The target is an XRE family transcriptional regulator from Alphaproteobacteria.

Target sequence: MIPSQCIAARELLRLSQEQLADMADLSISTIDDFEQGRPVPDCLVATIQVALEAAGVEFIPESGGRPGVHLMKHR

Starting antibody Fv, with H: and L: residues numbered sequentially along each chain shown: VH: EVQLQQSGAELVRPGSSVKISCKGSGYTFTSNTMNWVKQRPGQGLEWIGQILPGTGHPNYNGKFKGKATLTADKSSSTAYMQLSSLTSEDSAVYFCASKDLLVGRNLAFWGQGTSVTVSS VL: DIVLTQSPASLTVSLGQRATISCRASESLLDGNVDDLHWYQQKPGQPPKLLIYRASRLASGIPARFSGSGSRTDFTLTINPVEADDVATYYCQQTKDDLKTFGGGTKLEIK

Every structure and every binding outcome described here was computed from modelled interfaces, and none was measured.

The first candidate carried the mutations H:N35→S / L:K100→Y. With H:N35→S / L:K100→Y in place, the binder was predicted to fall far short of the starting design, which therefore remained the baseline. In that baseline, L:K100, in CDR-L3, formed a salt bridge with target D25, while H:N35, in CDR-H1, made only marginal contact with the same aspartate. The variant's interface could not be placed reliably, so its new contacts are unknown. Tyrosine has no positive charge with which to restore the salt bridge, and this loss probably contributed to the decline. The serine, shorter than asparagine, was changed at the same time, so its share cannot be separated.

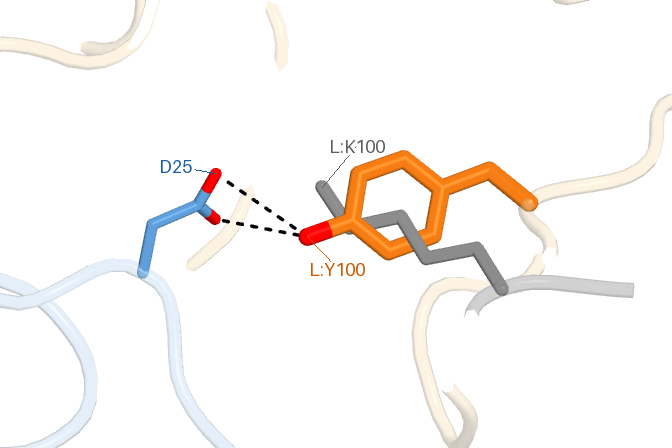
Close-up of L:K100→Y beside target D25, with the old side chain in gray, the new one in orange and the target in blue. These views use one predicted model apiece and draw its polar contacts as dashes; a bond that most other predictions lack is treated as absent in the text.

The next candidate combined H:N59→K / L:D98→T. The predictions cast this pair as a downgrade to binding, and the baseline stood. H:N59, in CDR-H2, had hydrogen-bonded to target T47. L:D98, in CDR-L3, had been the busier residue: it lay against target L26, and its side chain hydrogen-bonded to the backbone of S27 and to T30. No trustworthy pose was obtained for the variant. Threonine is shorter than aspartate and uncharged, so it may have been less able to hold those loop contacts, although the longer, charged lysine at H:59 could equally have disturbed its own surroundings. The pair does not tell the two apart.

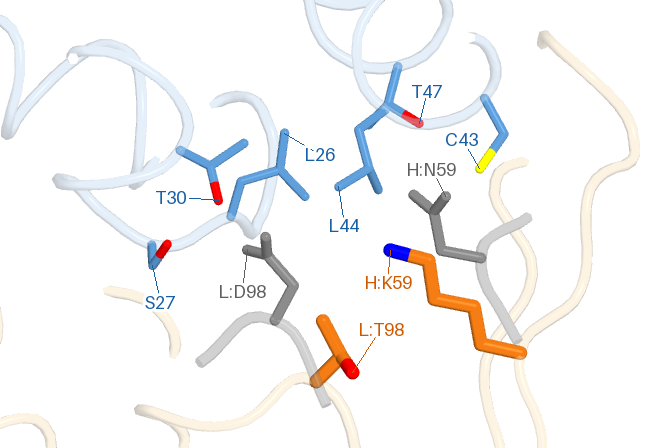
Close-up of L:D98→T and H:N59→K, with target residues L26, S27, T30, C43, L44 and T47 drawn.

In the third candidate the mutations were H:N32→Y / H:K99→V. In silico, the affinity of the H:N32→Y / H:K99→V variant declined relative to the baseline, which was again retained. H:N32, in CDR-H1, had no lasting contact with the target. H:K99, in CDR-H3, lay against target D25, and its side chain hydrogen-bonded to the backbone of D22. Valine is nonpolar and could not replace that hydrogen bond. Whether this loss mattered more than the large aromatic ring introduced at H:32 is unclear, since the model did not settle on a dependable interface for the variant.

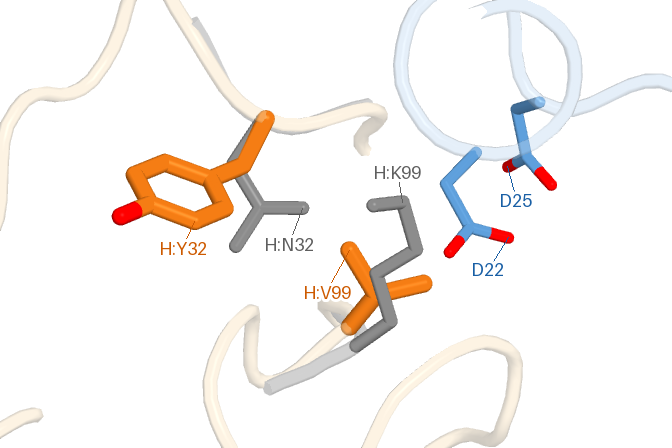
Close-up of H:K99→V and H:N32→Y, with the variant laid onto the earlier design's pose and target residues D22 and D25 drawn.

The fourth candidate carried two CDR-H2 mutations, H:L52→Q / H:T55→G. With H:L52→Q / H:T55→G in place, the binder was predicted to outbind the running best, and both mutations were carried forward into a new baseline. Contact with target V50 shifted from one residue to the other: H:T55 had rested against it and H:L52 had not, whereas H:Q52 now lay against it and H:G55 only grazed it. Contacts also appeared elsewhere. H:N35 hydrogen-bonded to target D25, H:N59 came to lie against L44, and the side chain of H:R105 gained a hydrogen bond to the backbone of L26. Removing the threonine side chain may have relieved crowding near V50, but the separate contributions were not isolated.

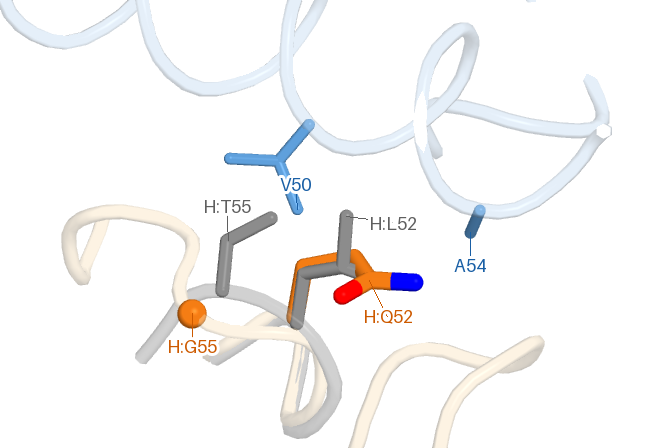
Close-up of H:T55→G and H:L52→Q, with the old binder laid onto the new pose and target residues V50 and A54 drawn.

From this new baseline, the following candidate combined H:R105→N / L:D98→E. The predictions rated the pair as a severe downgrade to binding, and the baseline did not change. H:R105, in CDR-H3, had formed a salt bridge with target D25, lain against D25 and L26, and hydrogen-bonded through its side chain to the backbone of both. L:D98 had hydrogen-bonded to S27, through both its backbone and its side chain, and to T30. The variant gave no pose from which new contacts could be read. Asparagine is neutral and shorter than arginine, so it could not have kept the salt bridge, a likely part of the loss. Glutamate preserved the negative charge at L:98 but was longer, and its effect remains entangled with that of H:105.

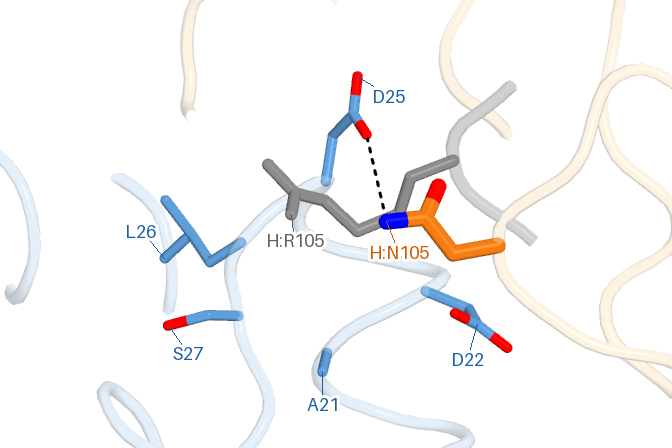
Close-up of H:R105→N, with target residues A21, D22, D25, L26 and S27 drawn.

The next pair was H:Q52→A / L:D97→L. In silico, the affinity of the H:Q52→A / L:D97→L variant was about on par with the running best, so neither mutation was adopted. The glutamine had lain against target V50, whereas the smaller alanine only brushed it. In CDR-L3, L:D97 had touched target S27 lightly, and the leucine did the same. The simplest inference is that neither the glutamine's fuller contact nor the aspartate's charge was essential here, although offsetting effects cannot be excluded.

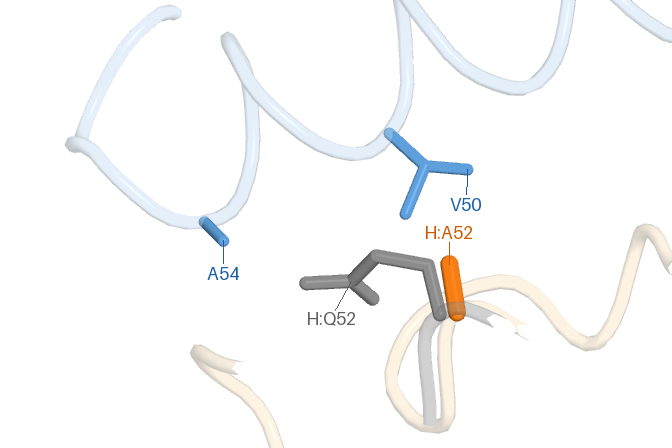
Close-up of H:Q52→A, with target residues V50 and A54 drawn.

The mutations H:H57→I / H:K99→I came next. With H:H57→I / H:K99→I in place, the binder was predicted to surpass the running best, and the pair entered the baseline. H:H57, in CDR-H2, had lain against target C43 and A46, with its own backbone hydrogen-bonded to T47; H:I57 kept the contact with C43. At H:99, the isoleucine still lay against target D25 but gave up the lysine's hydrogen bond to the backbone of D22. Around them, H:Q50 exchanged its packing against D25 for a side-chain hydrogen bond to it, H:L101 settled against M23, and H:R105 gained a salt bridge with D22 while losing its hydrogen bond to the backbone of D25. H:G104 also lost a backbone hydrogen bond to D22. A nonpolar side chain at H:57 plausibly suits the surface around C43 and A46, but the gain belongs to the pair.

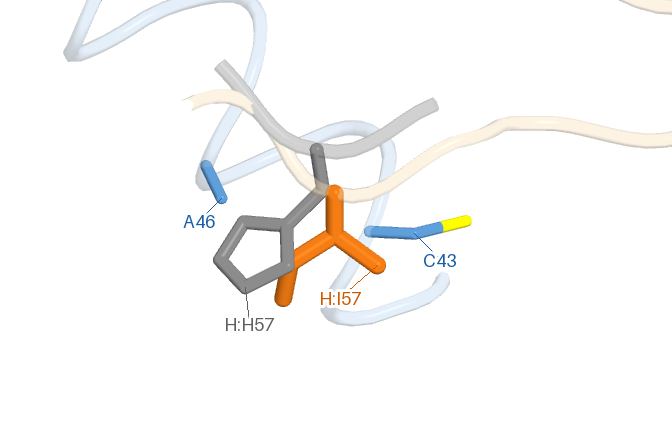
Close-up of H:H57→I, with target residues C43 and A46 drawn.

The eighth candidate joined H:G54→A / H:L101→P. The predictions presented this pair as an upgrade to binding, and both mutations were carried forward. H:G54, in CDR-H2, had only skimmed target V50; the alanine touched both V50 and the target's own A54, still lightly. In CDR-H3, the contact of H:L101 with target M23 weakened to slight touches on D22 and M23 once proline replaced it. Elsewhere, H:Q50 packed against D25 again in place of its hydrogen bond to that side chain, H:N59 hydrogen-bonded to T47, and H:R105 recovered its hydrogen bond to the backbone of D25 but lost the salt bridge with D22. H:I57 no longer lay against C43. The alanine's small nonpolar side chain may fit beside V50 and A54, though the mixed contact changes do not fully explain the improvement.

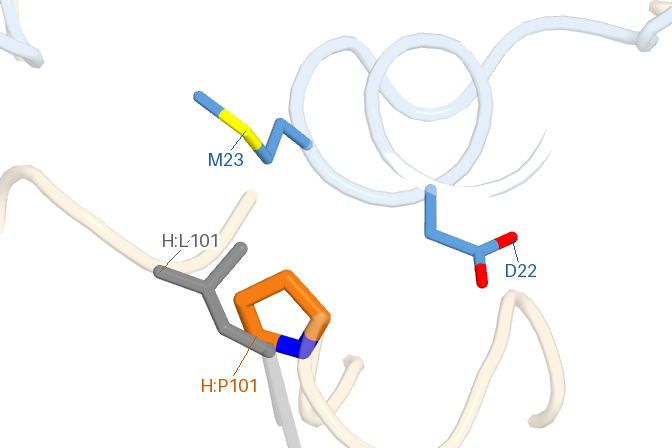
Close-up of H:L101→P, with target residues D22 and M23 drawn.

Against this baseline, the next candidate tested H:G55→L / H:I99→E. In silico, the affinity of the H:G55→L / H:I99→E variant fell far below that of the running best, and the baseline was kept. H:G55 had lightly touched target V50, and H:I99 had lain against D25. No interface was modelled with enough confidence to describe the replacements' contacts. Glutamate would bring a negative charge towards the negatively charged D25, so repulsion is a reasonable inference, while the much larger leucine at H:55 may have added crowding.

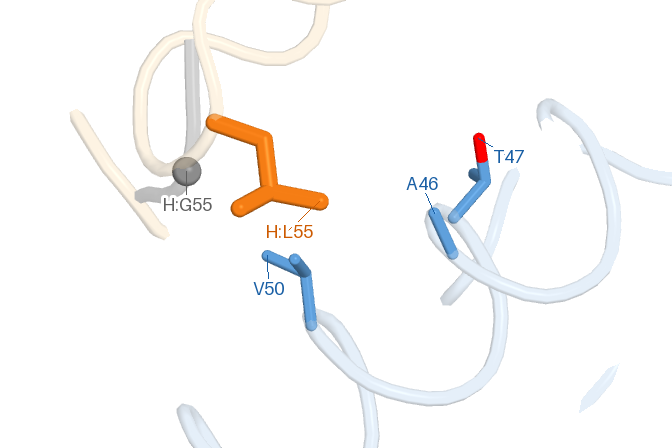
Close-up of H:G55→L, with target residues A46, T47 and V50 drawn.

The following candidate carried H:I57→Y / H:I99→K. With H:I57→Y / H:I99→K in place, the binder was predicted to underperform the running best by a wide margin, and neither mutation was kept. The contacts alone would not have suggested so large a drop. H:Y57 lay against target A46 and V50, just as H:I57 had, and H:K99 kept the contact with D25 while adding a side-chain hydrogen bond to the backbone of D22. H:T33 also gained a hydrogen bond to D25, and H:G104 a backbone hydrogen bond to D22. Against these, the hydrogen bonds from H:N35 to D25 and from H:N59 to T47 disappeared. The tyrosine's greater bulk may have been costly, but this remains tentative.

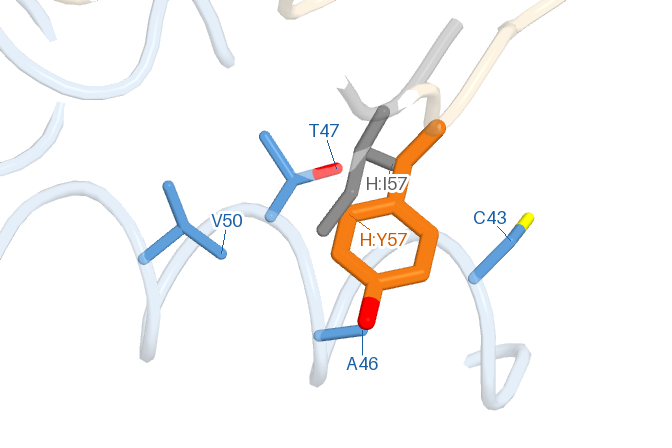
Close-up of H:I57→Y, with target residues C43, A46, T47 and V50 drawn.

The next mutations were H:F29→Y / H:L102→S. The predictions treated them as roughly neutral for binding, and the baseline was left unchanged. H:F29, in CDR-H1, and H:L102, in CDR-H3, had no stable contact with the target, and neither did their replacements. Adding a hydroxyl group at one position and removing a nonpolar side chain at the other therefore altered no direct contact, which fits the small effect.

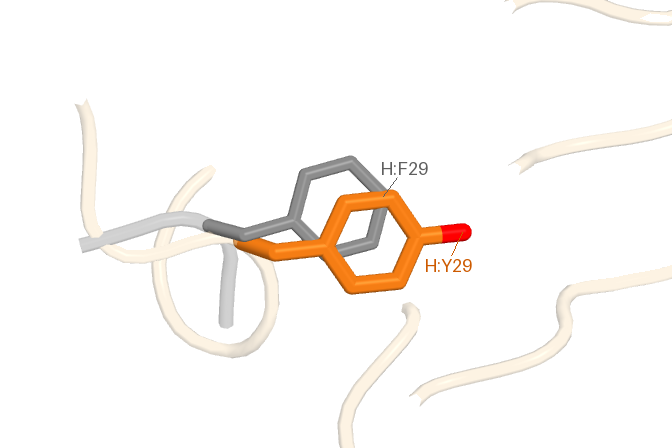
Close-up of H:F29→Y, with no target residue close enough to be drawn.

The light chain was then changed at two neighboring positions, L:D97→I / L:D98→H. In silico, the affinity of the L:D97→I / L:D98→H variant dropped far below that of the baseline, which was retained. The slight touch of L:D97 on target S27 was lost with isoleucine. L:D98 had hydrogen-bonded to the backbone and side chain of S27 and to T30; the histidine instead lay against L44. L:D31, in CDR-L1, gained contact with S27 and hydrogen bonds to both the backbone and the side chain of S29, but these gains evidently did not compensate in the prediction. Loss of the compact, acidic side chain at L:98 is the likelier cause, although the two mutations were not tested apart.

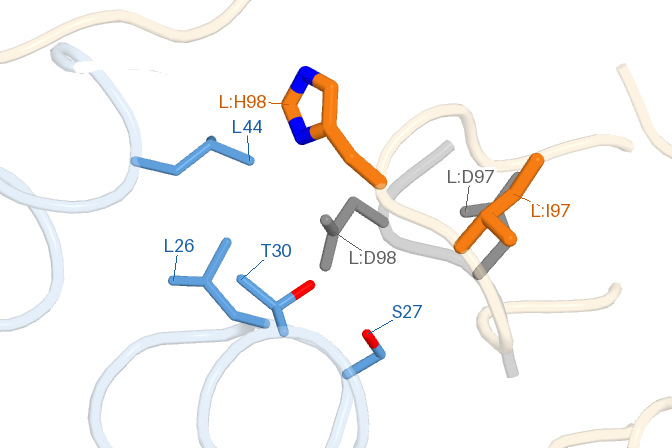
Close-up of L:D98→H and L:D97→I, with target residues L26, S27, T30 and L44 drawn.

The next candidate paired H:F29→Y / H:P58→A. With H:F29→Y / H:P58→A in place, the binder was predicted to roughly match the running best, and the baseline stayed as it was. H:P58, in CDR-H2, made no lasting contact with the target, nor did the alanine; the same was true of both residues at H:29. With no direct contact gained or lost at either position, a small effect is unsurprising.

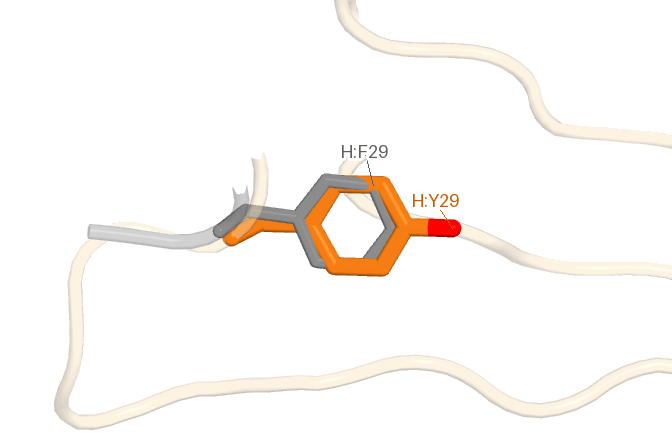
Close-up of H:F29→Y, with no target residue close enough to be drawn.

H:P58→A then appeared with a different partner, in H:S31→A / H:P58→A. The predictions put this pair, too, at about neutral for binding, and neither mutation was adopted. H:S31, in CDR-H1, did not engage the target consistently, and the alanine that replaced it did not either. Losing the serine's hydroxyl group thus cost no visible hydrogen bond to the target.

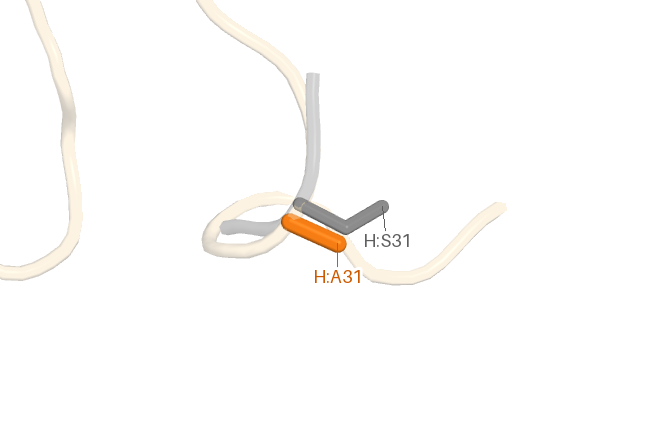
Close-up of H:S31→A, with no target residue close enough to be drawn.

The next candidate carried H:I99→P / L:D35→I. In silico, the affinity of the H:I99→P / L:D35→I variant declined relative to the running best, and the baseline was kept. H:I99 had lain against target D25, whereas the proline made only faint contact with it. L:D35, in CDR-L1, had no settled contact before or after its change to isoleucine. H:T33 gained a hydrogen bond to D25, but H:N59 lost its hydrogen bond to T47 and H:R105 lost the one to the backbone of D25. Proline's smaller side chain may have filled the space beside D25 less well, though a contribution from L:35 cannot be ruled out.

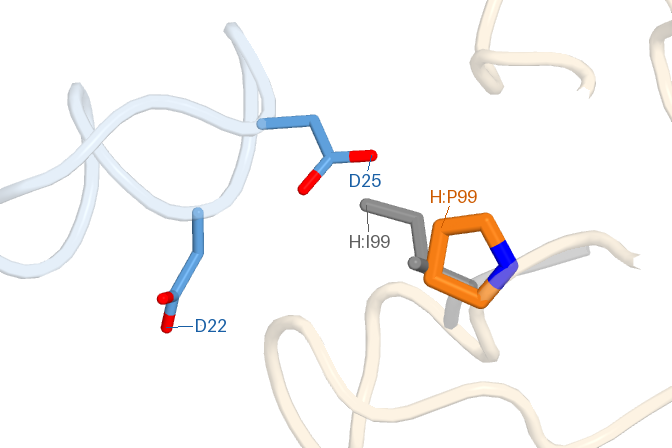
Close-up of H:I99→P, with target residues D22 and D25 drawn.

Another candidate combined H:A54→G / L:D97→S. The predictions marked it as a downgrade to binding, and the baseline held. The glycine kept a light touch on target V50 but lost the alanine's touch on the target's A54. L:S97 brushed S27 much as L:D97 had. Loss of the small nonpolar side chain at H:54 is a plausible reason, but the contact changes were slight and the serine may have played a part.

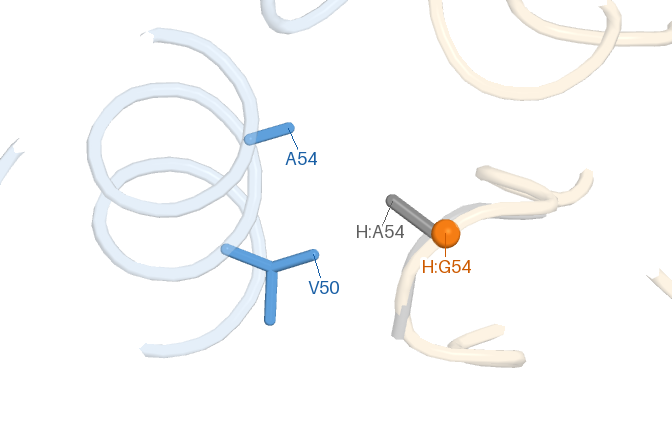
Close-up of H:A54→G, with target residues V50 and A54 drawn.

The best design overall was therefore the one that arose with H:G54→A / H:L101→P, which also carried H:L52→Q, H:T55→G, H:H57→I and H:K99→I. It was predicted to bind far better than the starting design.

Best design: VH: EVQLQQSGAELVRPGSSVKISCKGSGYTFTSNTMNWVKQRPGQGLEWIGQIQPAGGIPNYNGKFKGKATLTADKSSSTAYMQLSSLTSEDSAVYFCASIDPLVGRNLAFWGQGTSVTVSS VL: DIVLTQSPASLTVSLGQRATISCRASESLLDGNVDDLHWYQQKPGQPPKLLIYRASRLASGIPARFSGSGSRTDFTLTINPVEADDVATYYCQQTKDDLKTFGGGTKLEIK

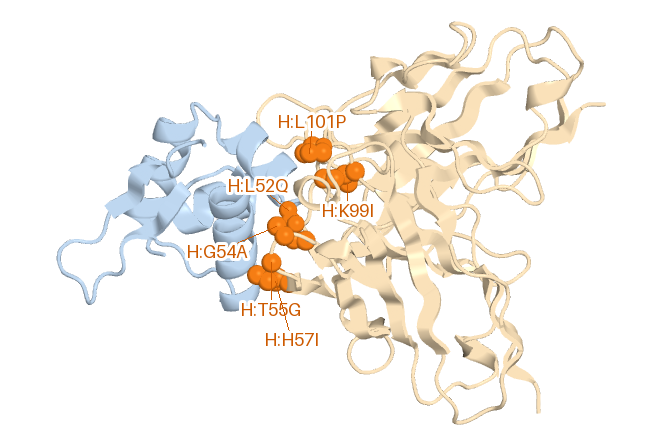
The whole final complex, with the target in pale blue, the binder in pale orange and the side chains that differ from the start shown as orange spheres.

Taken together, the predictions favor a binder that surrounds target D25 with complementary chemistry. H:R105 and L:K100 both form salt bridges with it, and a positive charge appears valuable at each position, since the neutral replacements came in pairs that fell far behind. L:R54 forms further salt bridges with E18 and D22, but it was never varied. H:N35 and H:Q50 add hydrogen bonds at D25. Beside them, H:99 seems to favor isoleucine: glutamate, lysine and proline each did worse in its place, always alongside another mutation. Acidic side chains facing D25 are best avoided.

At the loop around S27 and T30, the predictions favor aspartate at L:98, whose hydrogen bonds were not matched by threonine, glutamate or histidine in the pairs tested. Its neighbor L:97 appears more tolerant, although only leucine came through without a predicted loss.

Along the surface formed by A46, T47 and V50, the modelled interface favors compact side chains: isoleucine at H:57, alanine at H:54 and glycine at H:55, with H:N59 hydrogen-bonding to T47. Bulk at H:55 or H:57 is a risk, though a provisional one, because each larger replacement was accompanied by a change at H:99. H:52 accepted either glutamine or alanine. Positions H:29, H:31, H:58 and H:102, which do not touch the target, offered no predicted gain from the changes tried, so effort is better spent on the residues that meet D25, the S27 loop and the V50 surface.